# Designing a nanobody against Bradyrhizobium holo-ACP synthase

Target, holo-ACP synthase from Bradyrhizobium: MKRRGIRYLERLFTANEIDAGTNRRDAAGFFARRFAAKEACAKALGTGITGRVGWHDIDISTDGLGAPKIALSGGALRRARRLAPKDSKISAHVSFTTARGICLAIVVVEATAVSIERIS

Starting binder, a 121-residue nanobody: QVQLVETGGGLVQPGGSLRLSCAASGFTFDPILIGWARQVPGKGLEWVSYIFLGVFIYYQDSVKGRFTISRDNAKSTVYLQMNSLKPEDTAVYYCATSNSLFGFLLGVGSWGQGTQVTVSS

Modelled complex:
């Protein structure tokens, strides 16, 4: 990766995302998918990427089975908590698809009630 | 606000070459996506080539090997070198930028006024 390219990557992606994507055969696709997911996540929060919801506030990773995961932090997490009912659990989910060189990401951010299984 | 000005269009014979330039101006010019689209007469708008994250380059299949996109960051200028031109390359060519991948691919972003390229005997 050229030094100019790494400057763009550091602006948009976390160190973990860069480490996971660097030296991959399809680095362009890897970063395009994560960029699309971050953009979709910010739109789901109702803000887009702003001074309050930054690129590094949204981290895209994979679990041990290869499924994509989203973690919110900083401004993104604060924004999600403002939208959610008090005492709710916030979850974010991502799915990718690629067709004809186009990468699509769909992100759903949800708030679910904390389970209280012994309700009168 | 980014402003984009295309130059370099014109009339050229089949097999000829043209170099399009897109000069950008604004406070900070560091777009995540910048590239070239064209509107072919009687058809819709289609992407020709673009640069993603400063380093990842896309080319439409019909122009691969004939067209080369490049960027001069010191001059805030993006180029499209068009070689081996064919009559089907006749179109209005637009420069476009965006910081949104979905917006860019859907045609939302900053666009120039366009420059006509005509390939004809």
């Amino acid at each position: 990766m050229k030094r100019r390219g790494i400057r763009y990557l550091e602006r948009l992606f976390t160190a973990n995302e860069i480490d996971a994507g660097t030296n991959r055969r399809d680095a362009a696709g890897f970063f395009a998918r994560r960029f699309a997911a971050k953009e979709a996540c910010a739109k789901a929060l109702g803000t887009g990427i702003t001074g309050r919801v930054g690129w590094h506030d949204i981290d895209i990773s994979t679990d041990g089975l290869g499924a994509p995961k989203i973690a919110l932090s900083g401004g993104a997490l604060r924004r999600a908590r403002r939208l959610a009912p008090k005492d709710s659990k916030i979850s974010a989910h991502v799915s990718f698809t690629t067709a004809r060189g186009i990468c699509l990401a769909i992100v759903v951010v949800e708030a679910t009630a904390v389970s209280i299984e012994r309700i009168s | 606000q980014v402003q984009l000005v295309e130059t370099g269009g014109g009339l050229v014979q089949p097999g000829g070459s043209l170099r399009l330039s897109c000069a950008a101006s604004g406070f900070t010019f560091d777009p995540i996506l910048i590239g070239w689209a064209r509107q072919v007469p009687g058809k819709g708008l289609e992407w020709v080539s673009y640069i993603f994250l400063g380093v990842f380059i896309y080319y439409q299949d019909s122009v691969k090997g004939r067209f080369t996109i490049s960027r001069d960051n010191a001059k805030s200028t993006v180029y499209l070198q068009m070689n081996s031109l064919k009559p089907e390359d006749t179109a209005v060519y637009y420069c476009a930028t965006s910081n949104s991948l979905f917006g860019f691919l859907l045609g939302v972003g900053s666009w120039g006024q366009g420059t006509q390229v005509t390939v004809s005997s």

The site spans two helical stretches of the target, around Tyr8 and Phe35, and the strands and loop from Ala99 to Leu104. Residues are numbered sequentially along each chain, with no antibody scheme, and all replacements are in the binder. Every structure and outcome here is computed, with nothing measured in a lab.

## Candidate 1

The short version for valine 55 to isoleucine: likely no change in binding. This CDR2 side chain grows by one carbon, but neither version of the nanobody can be placed reliably on the target, so there are no contacts to compare. The starting design remains the running best.

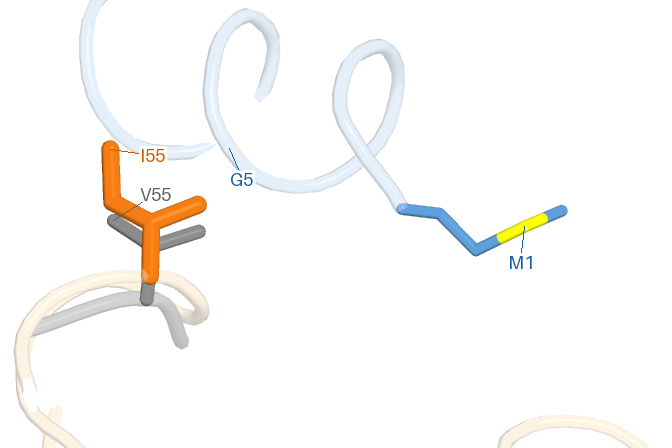
Valine 55 to isoleucine, with the old side chain in gray, the new one in orange, and target Met1 and Gly5 in blue. Each close-up shows one of several predicted models, with close polar atoms joined by dashes; a bond that most other predictions lack is treated as absent in the text.

## Candidate 2

With leucine 53 to valine and tyrosine 58 to phenylalanine, affinity for the target will probably increase. The binder now takes a definite position, with two CDR2 side chains on nonpolar surfaces: Val53 against target Tyr8 and Leu12, and Phe58 against target Ala28. Losing a hydroxyl may suit that alanine, but neither replacement is tested alone. Both are carried forward.

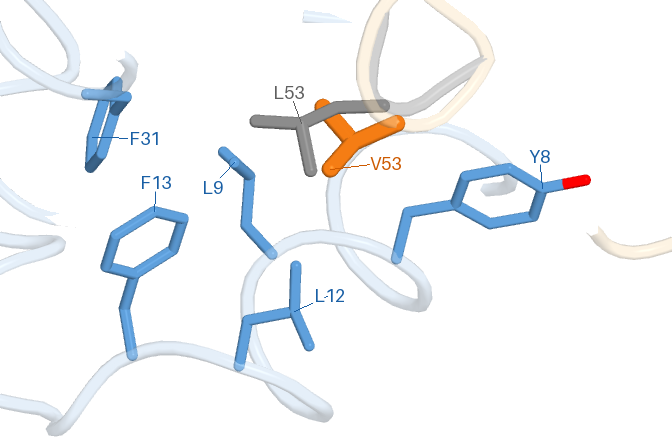
Leucine 53 to valine, with target Tyr8, Leu12 and Phe13.

## Candidate 3

The variant with isoleucine 32 to tyrosine and leucine 101 to lysine is predicted to lose a great deal of binding strength against the running best. Beforehand, Ile32 in CDR1 touches target Leu12, Phe35 and Trp55, while Leu101 in CDR3 touches target Phe35 and makes a backbone hydrogen bond to target Glu39. Afterwards, no reliable arrangement emerges. A bulky ring, a buried charge or both may disrupt this hydrophobic patch. Neither replacement is kept.

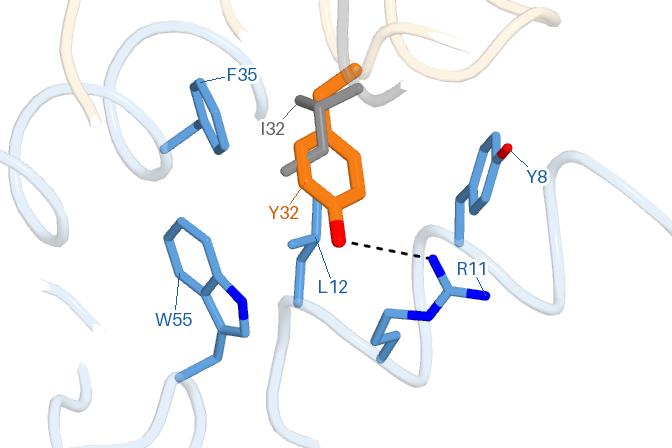
Isoleucine 32 to tyrosine, with target Leu12, Phe35 and Trp55.

## Candidate 4

The serine 100 to threonine mutant should bind less avidly than the running best. Either CDR3 residue hydrogen-bonds to target Glu39, and threonine also presses against it. Elsewhere, binder Arg71 comes near target Arg4. Crowding by the added methyl or repulsion between the arginines could account for the loss. Ser100 stays.

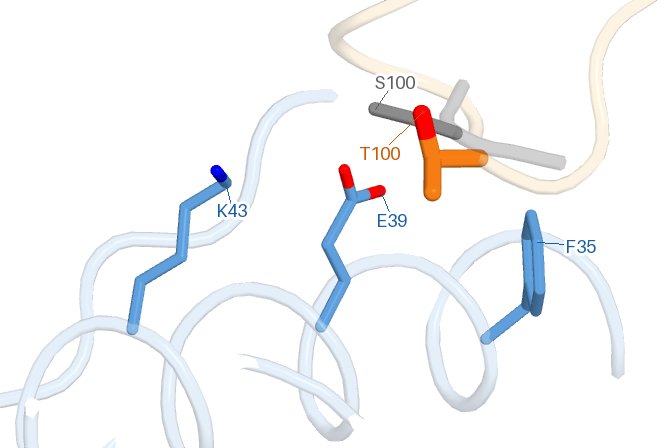
Serine 100 to threonine, with target Phe35, Glu39 and Lys43.

## Candidate 5

In short, phenylalanine 58 to leucine likely means worse binding. Phe58 rests on target Ala28, whereas the leucine variant has no dependable placement. A shorter, branched side chain may cover that surface less well. Phe58 is retained.

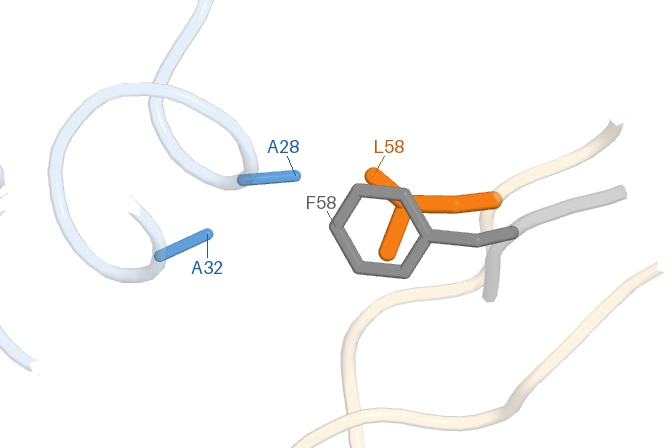
Phenylalanine 58 to leucine, with target Ala28 and Ala32.

## Candidate 6

After phenylalanine 56 to tyrosine, affinity will probably stay put. Both rings lie against target Met1, Ala27, Ala28 and Phe31, suggesting that this CDR2 position has room for a hydroxyl but no use for it. Binder Phe58 and Leu101 newly reach target Ala32 and Ile102, respectively, without evident benefit. The running best is unchanged.

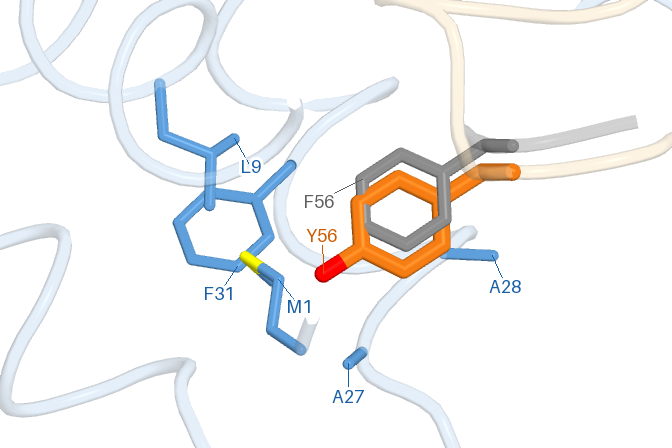
Phenylalanine 56 to tyrosine, with target Met1, Ala27, Ala28 and Phe31.

## Candidate 7

The modelled interaction of the phenylalanine 56 to arginine variant is far weaker than that of the running best. Without the ring that covers target Met1, Ala27, Ala28 and Phe31, the binder finds no clear position. Since tyrosine is tolerated, this nonpolar patch probably prefers an aromatic face to a flexible, charged chain. Phe56 stays.

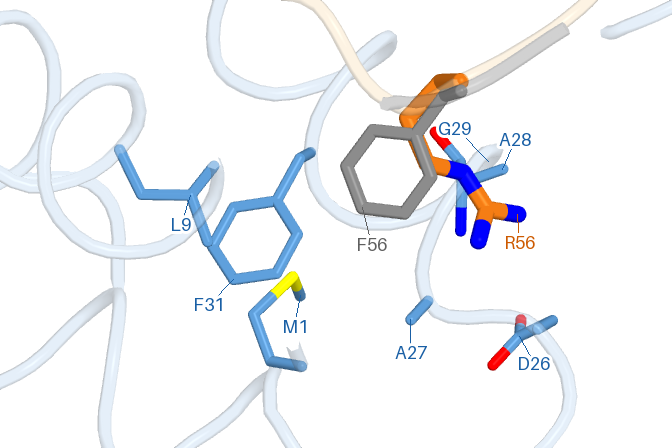
Phenylalanine 56 to arginine, overlaid on the earlier design's pose, with target Ala27, Ala28 and Phe31.

## Candidate 8

The mutant combining isoleucine 34 to methionine and valine 53 to leucine should bind less avidly than the running best. Position 34 in CDR1 makes no lasting target contact in either form, and position 53 touches target Tyr8 and Leu12 in both. Binder Leu101 even gains target Ala36, and binder Phe102 gains target Ala40, so the contacts do not explain the decline. Both replacements are dropped.

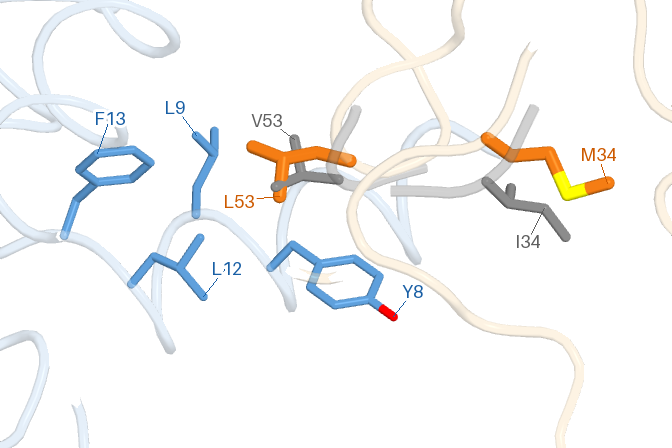
Valine 53 to leucine and isoleucine 34 to methionine, with target Tyr8 and Leu12.

## Candidate 9

The short version for leucine 101 to phenylalanine: likely better binding. The ring keeps leucine's contact with target Phe35, adds target Ala32, Ala36, Ile102 and Cys103, and preserves the backbone hydrogen bond to target Glu39. It seems to fill a hydrophobic space between helix and strand. Binder Tyr50, Phe58 and Phe102 also pick up target Ile102, Ala32 and Lys43, respectively. Phe101 joins the running best.

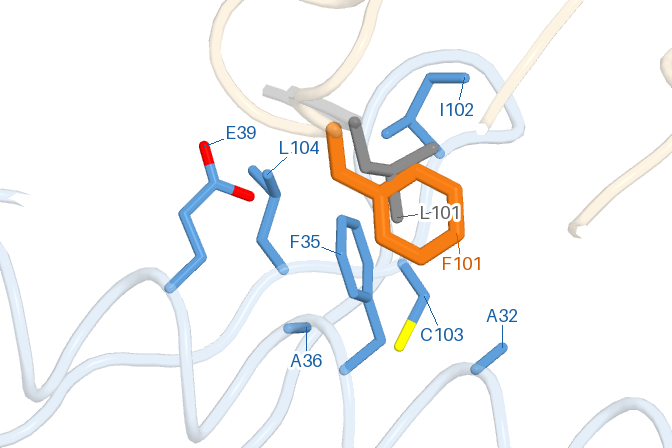
Leucine 101 to phenylalanine, with target Ala32, Phe35, Ala36 and Ile102.

## Candidate 10

With isoleucine 32 to proline and valine 53 to leucine, affinity will probably decrease. Pro32 keeps target Phe35 but leaves target Leu12, while position 53 trades target Leu12 for Tyr8 and Phe13. Binder Leu105 gains target Ile102, but binder Phe58 loses target Ala32, and binder Phe101 and Phe102 lose their backbone hydrogen bonds to target Glu39. Those losses may outweigh the gains, though neither replacement can be singled out. The pair is discarded.

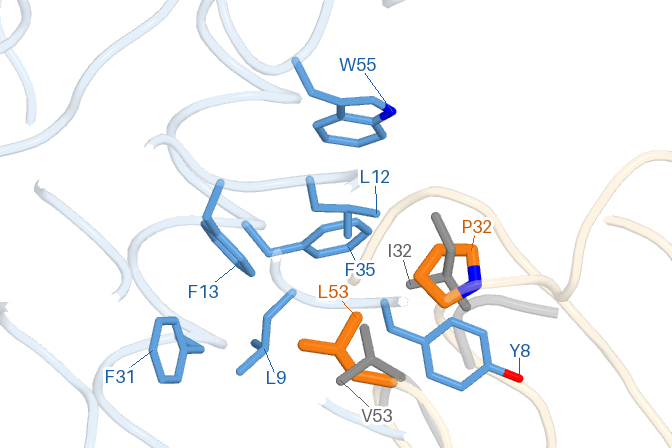
Valine 53 to leucine and isoleucine 32 to proline, with target Tyr8, Leu12, Phe13 and Phe35.

## Candidate 11

The variant with isoleucine 32 to proline, valine 55 to isoleucine and phenylalanine 104 to leucine is expected to gain binding strength over the running best. Pro32 again keeps only target Phe35. Where Val55 meets target Gly5, Ile55 also reaches target Met1 and Leu9. Position 104 in CDR3 stays on target Ile102.

Binder Asp30 forms a salt bridge with target Arg4, and binder Phe29 and Ser100 settle against target Arg11 and Glu39, respectively. Binder Tyr50 and Phe58 leave target Ile102 and Ala32, and binder Phe101 loses its backbone hydrogen bond. Closer engagement of the target's first helix may explain the gain, but the credit cannot be divided. All three replacements are carried forward.

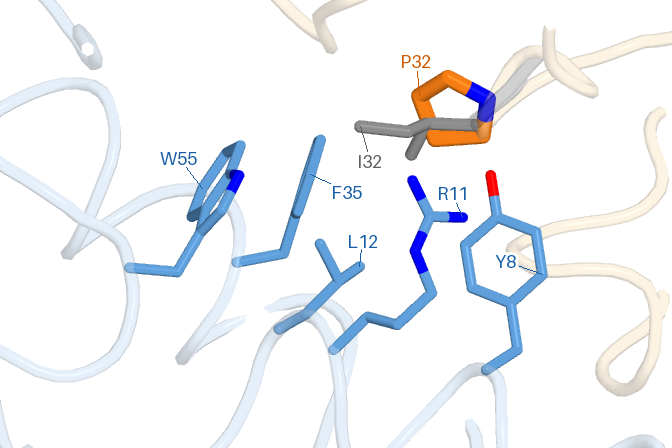
Isoleucine 32 to proline, with target Arg11, Leu12 and Phe35.

## Candidate 12

The mutant with valine 53 to leucine and phenylalanine 101 to leucine should hold the target less tightly than the running best. Leu53 extends from target Tyr8 to Leu12 and Phe13, but Leu101 gives up target Ala36. Binder Phe29 and Ser100 also stop pressing on target Arg11 and Glu39. Given candidate 9, the missing ring is the likelier cause. Neither replacement is kept.

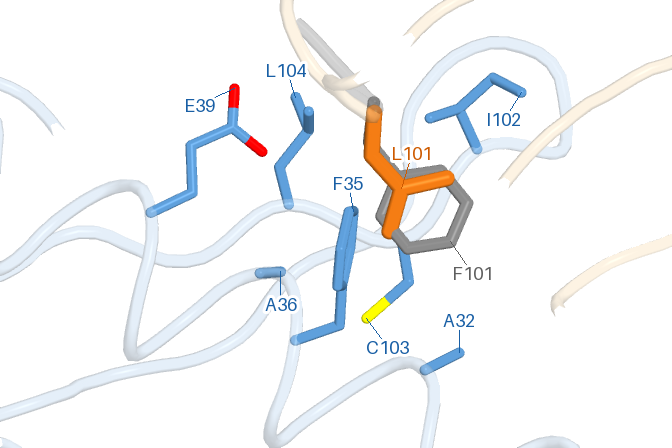
Phenylalanine 101 to leucine, with target Phe35, Ala36 and Ile102.

## Candidate 13

In brief, valine 53 to leucine with isoleucine 57 to proline likely gives better binding. Leu53 again adds target Leu12 and Phe13 to Tyr8, and binder Ile55 gains target Lys2. Position 57 has no persistent target contact before or after. Proline may stiffen CDR2 in a helpful shape, or leucine's reach may pay off in this setting, but the effects are not separated. This candidate becomes the running best.

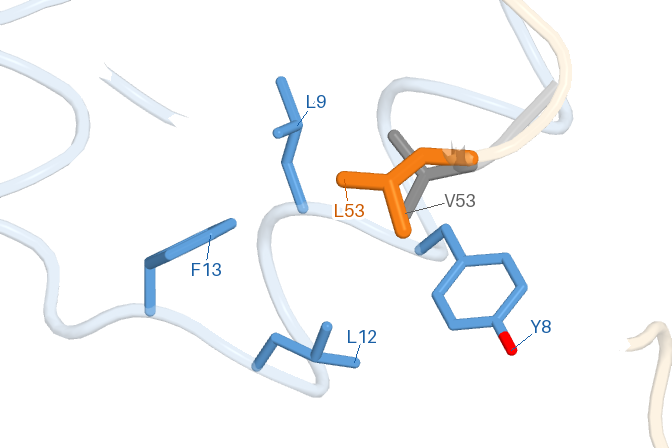
Valine 53 to leucine, with target Tyr8, Leu12 and Phe13.

## Candidate 14

After tyrosine 50 to glutamine and phenylalanine 101 to isoleucine, affinity will probably fall sharply. Tyr50 in CDR2 has no consistent target contact at this stage, while Phe101 bridges target Ala32, Phe35 and Ile102. The variant cannot be positioned with confidence. Isoleucine may fit the ring's space poorly, and losing Tyr50 may unsettle the binder's loops. Both replacements are rejected.

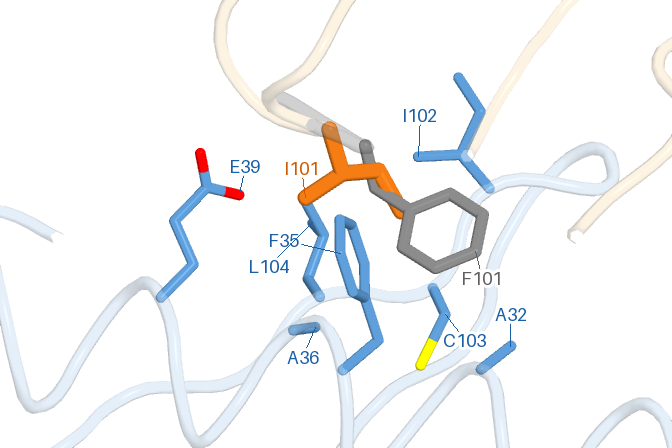
Phenylalanine 101 to isoleucine, with target Ala32, Phe35 and Ile102.

## Candidate 15

The phenylalanine 58 to methionine mutant should bind much as the running best does. Met58 leaves target Ala28 and only grazes target Ile102. Binder Asn73 gains a hydrogen bond to target Arg4, while binder Ile55 loses target Lys2. These shifts may cancel, and flexible methionine may adapt where branched leucine could not. Phe58 stays.

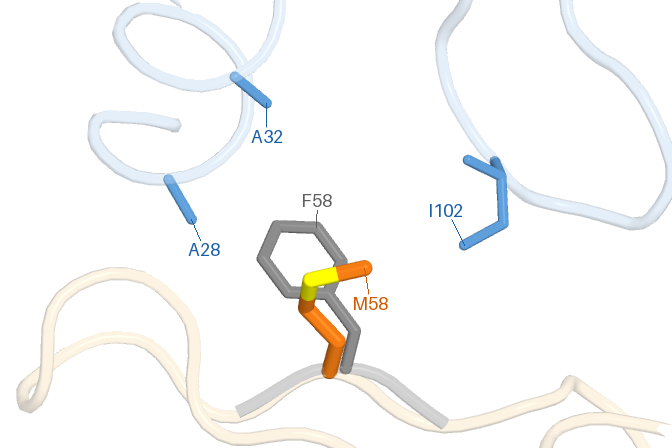
Phenylalanine 58 to methionine, with target Ala28, Ala32 and Ile102.

## The resulting design and what the target wants

Candidate 13 is the overall best, predicted to bind far better than the start and with a confidently modelled interface. It carries Pro32, Ile55, Pro57, Phe58, Leu104 and Phe101 as replacements, with position 53 back at its original leucine.

Final sequence: QVQLVETGGGLVQPGGSLRLSCAASGFTFDPPLIGWARQVPGKGLEWVSYIFLGIFPFYQDSVKGRFTISRDNAKSTVYLQMNSLKPEDTAVYYCATSNSFFGLLLGVGSWGQGTQVTVSS

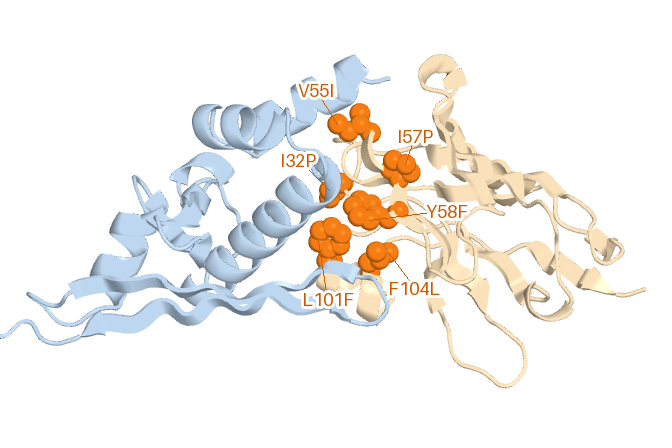
The final complex, with the target in pale blue, the binder in pale orange and side chains that differ from the start as orange spheres.

The predictions favor a broad hydrophobic face. The clearest single gain is phenylalanine at binder position 101, spanning target Phe35 and Ile102. The helix carrying target Phe31 and Phe35 also takes binder Pro32, Phe52 and an aromatic ring at 56, with phenylalanine at 58, where methionine is tolerated too.

Along the target's first helix, the favored design uses aliphatic Leu53 and Ile55, whose gains appear only in combinations, and acidic Asp30 opposite target Arg4. Binder Trp47, Phe102, Leu104 and Leu105 cover the target's stretch from Arg100 to Leu104, though none is tested individually.

The predictions disfavor arginine at binder position 56, leucine at 58 and threonine at 100. At 101, leucine trails phenylalanine, and the paired replacements that bring in lysine or isoleucine fare far worse.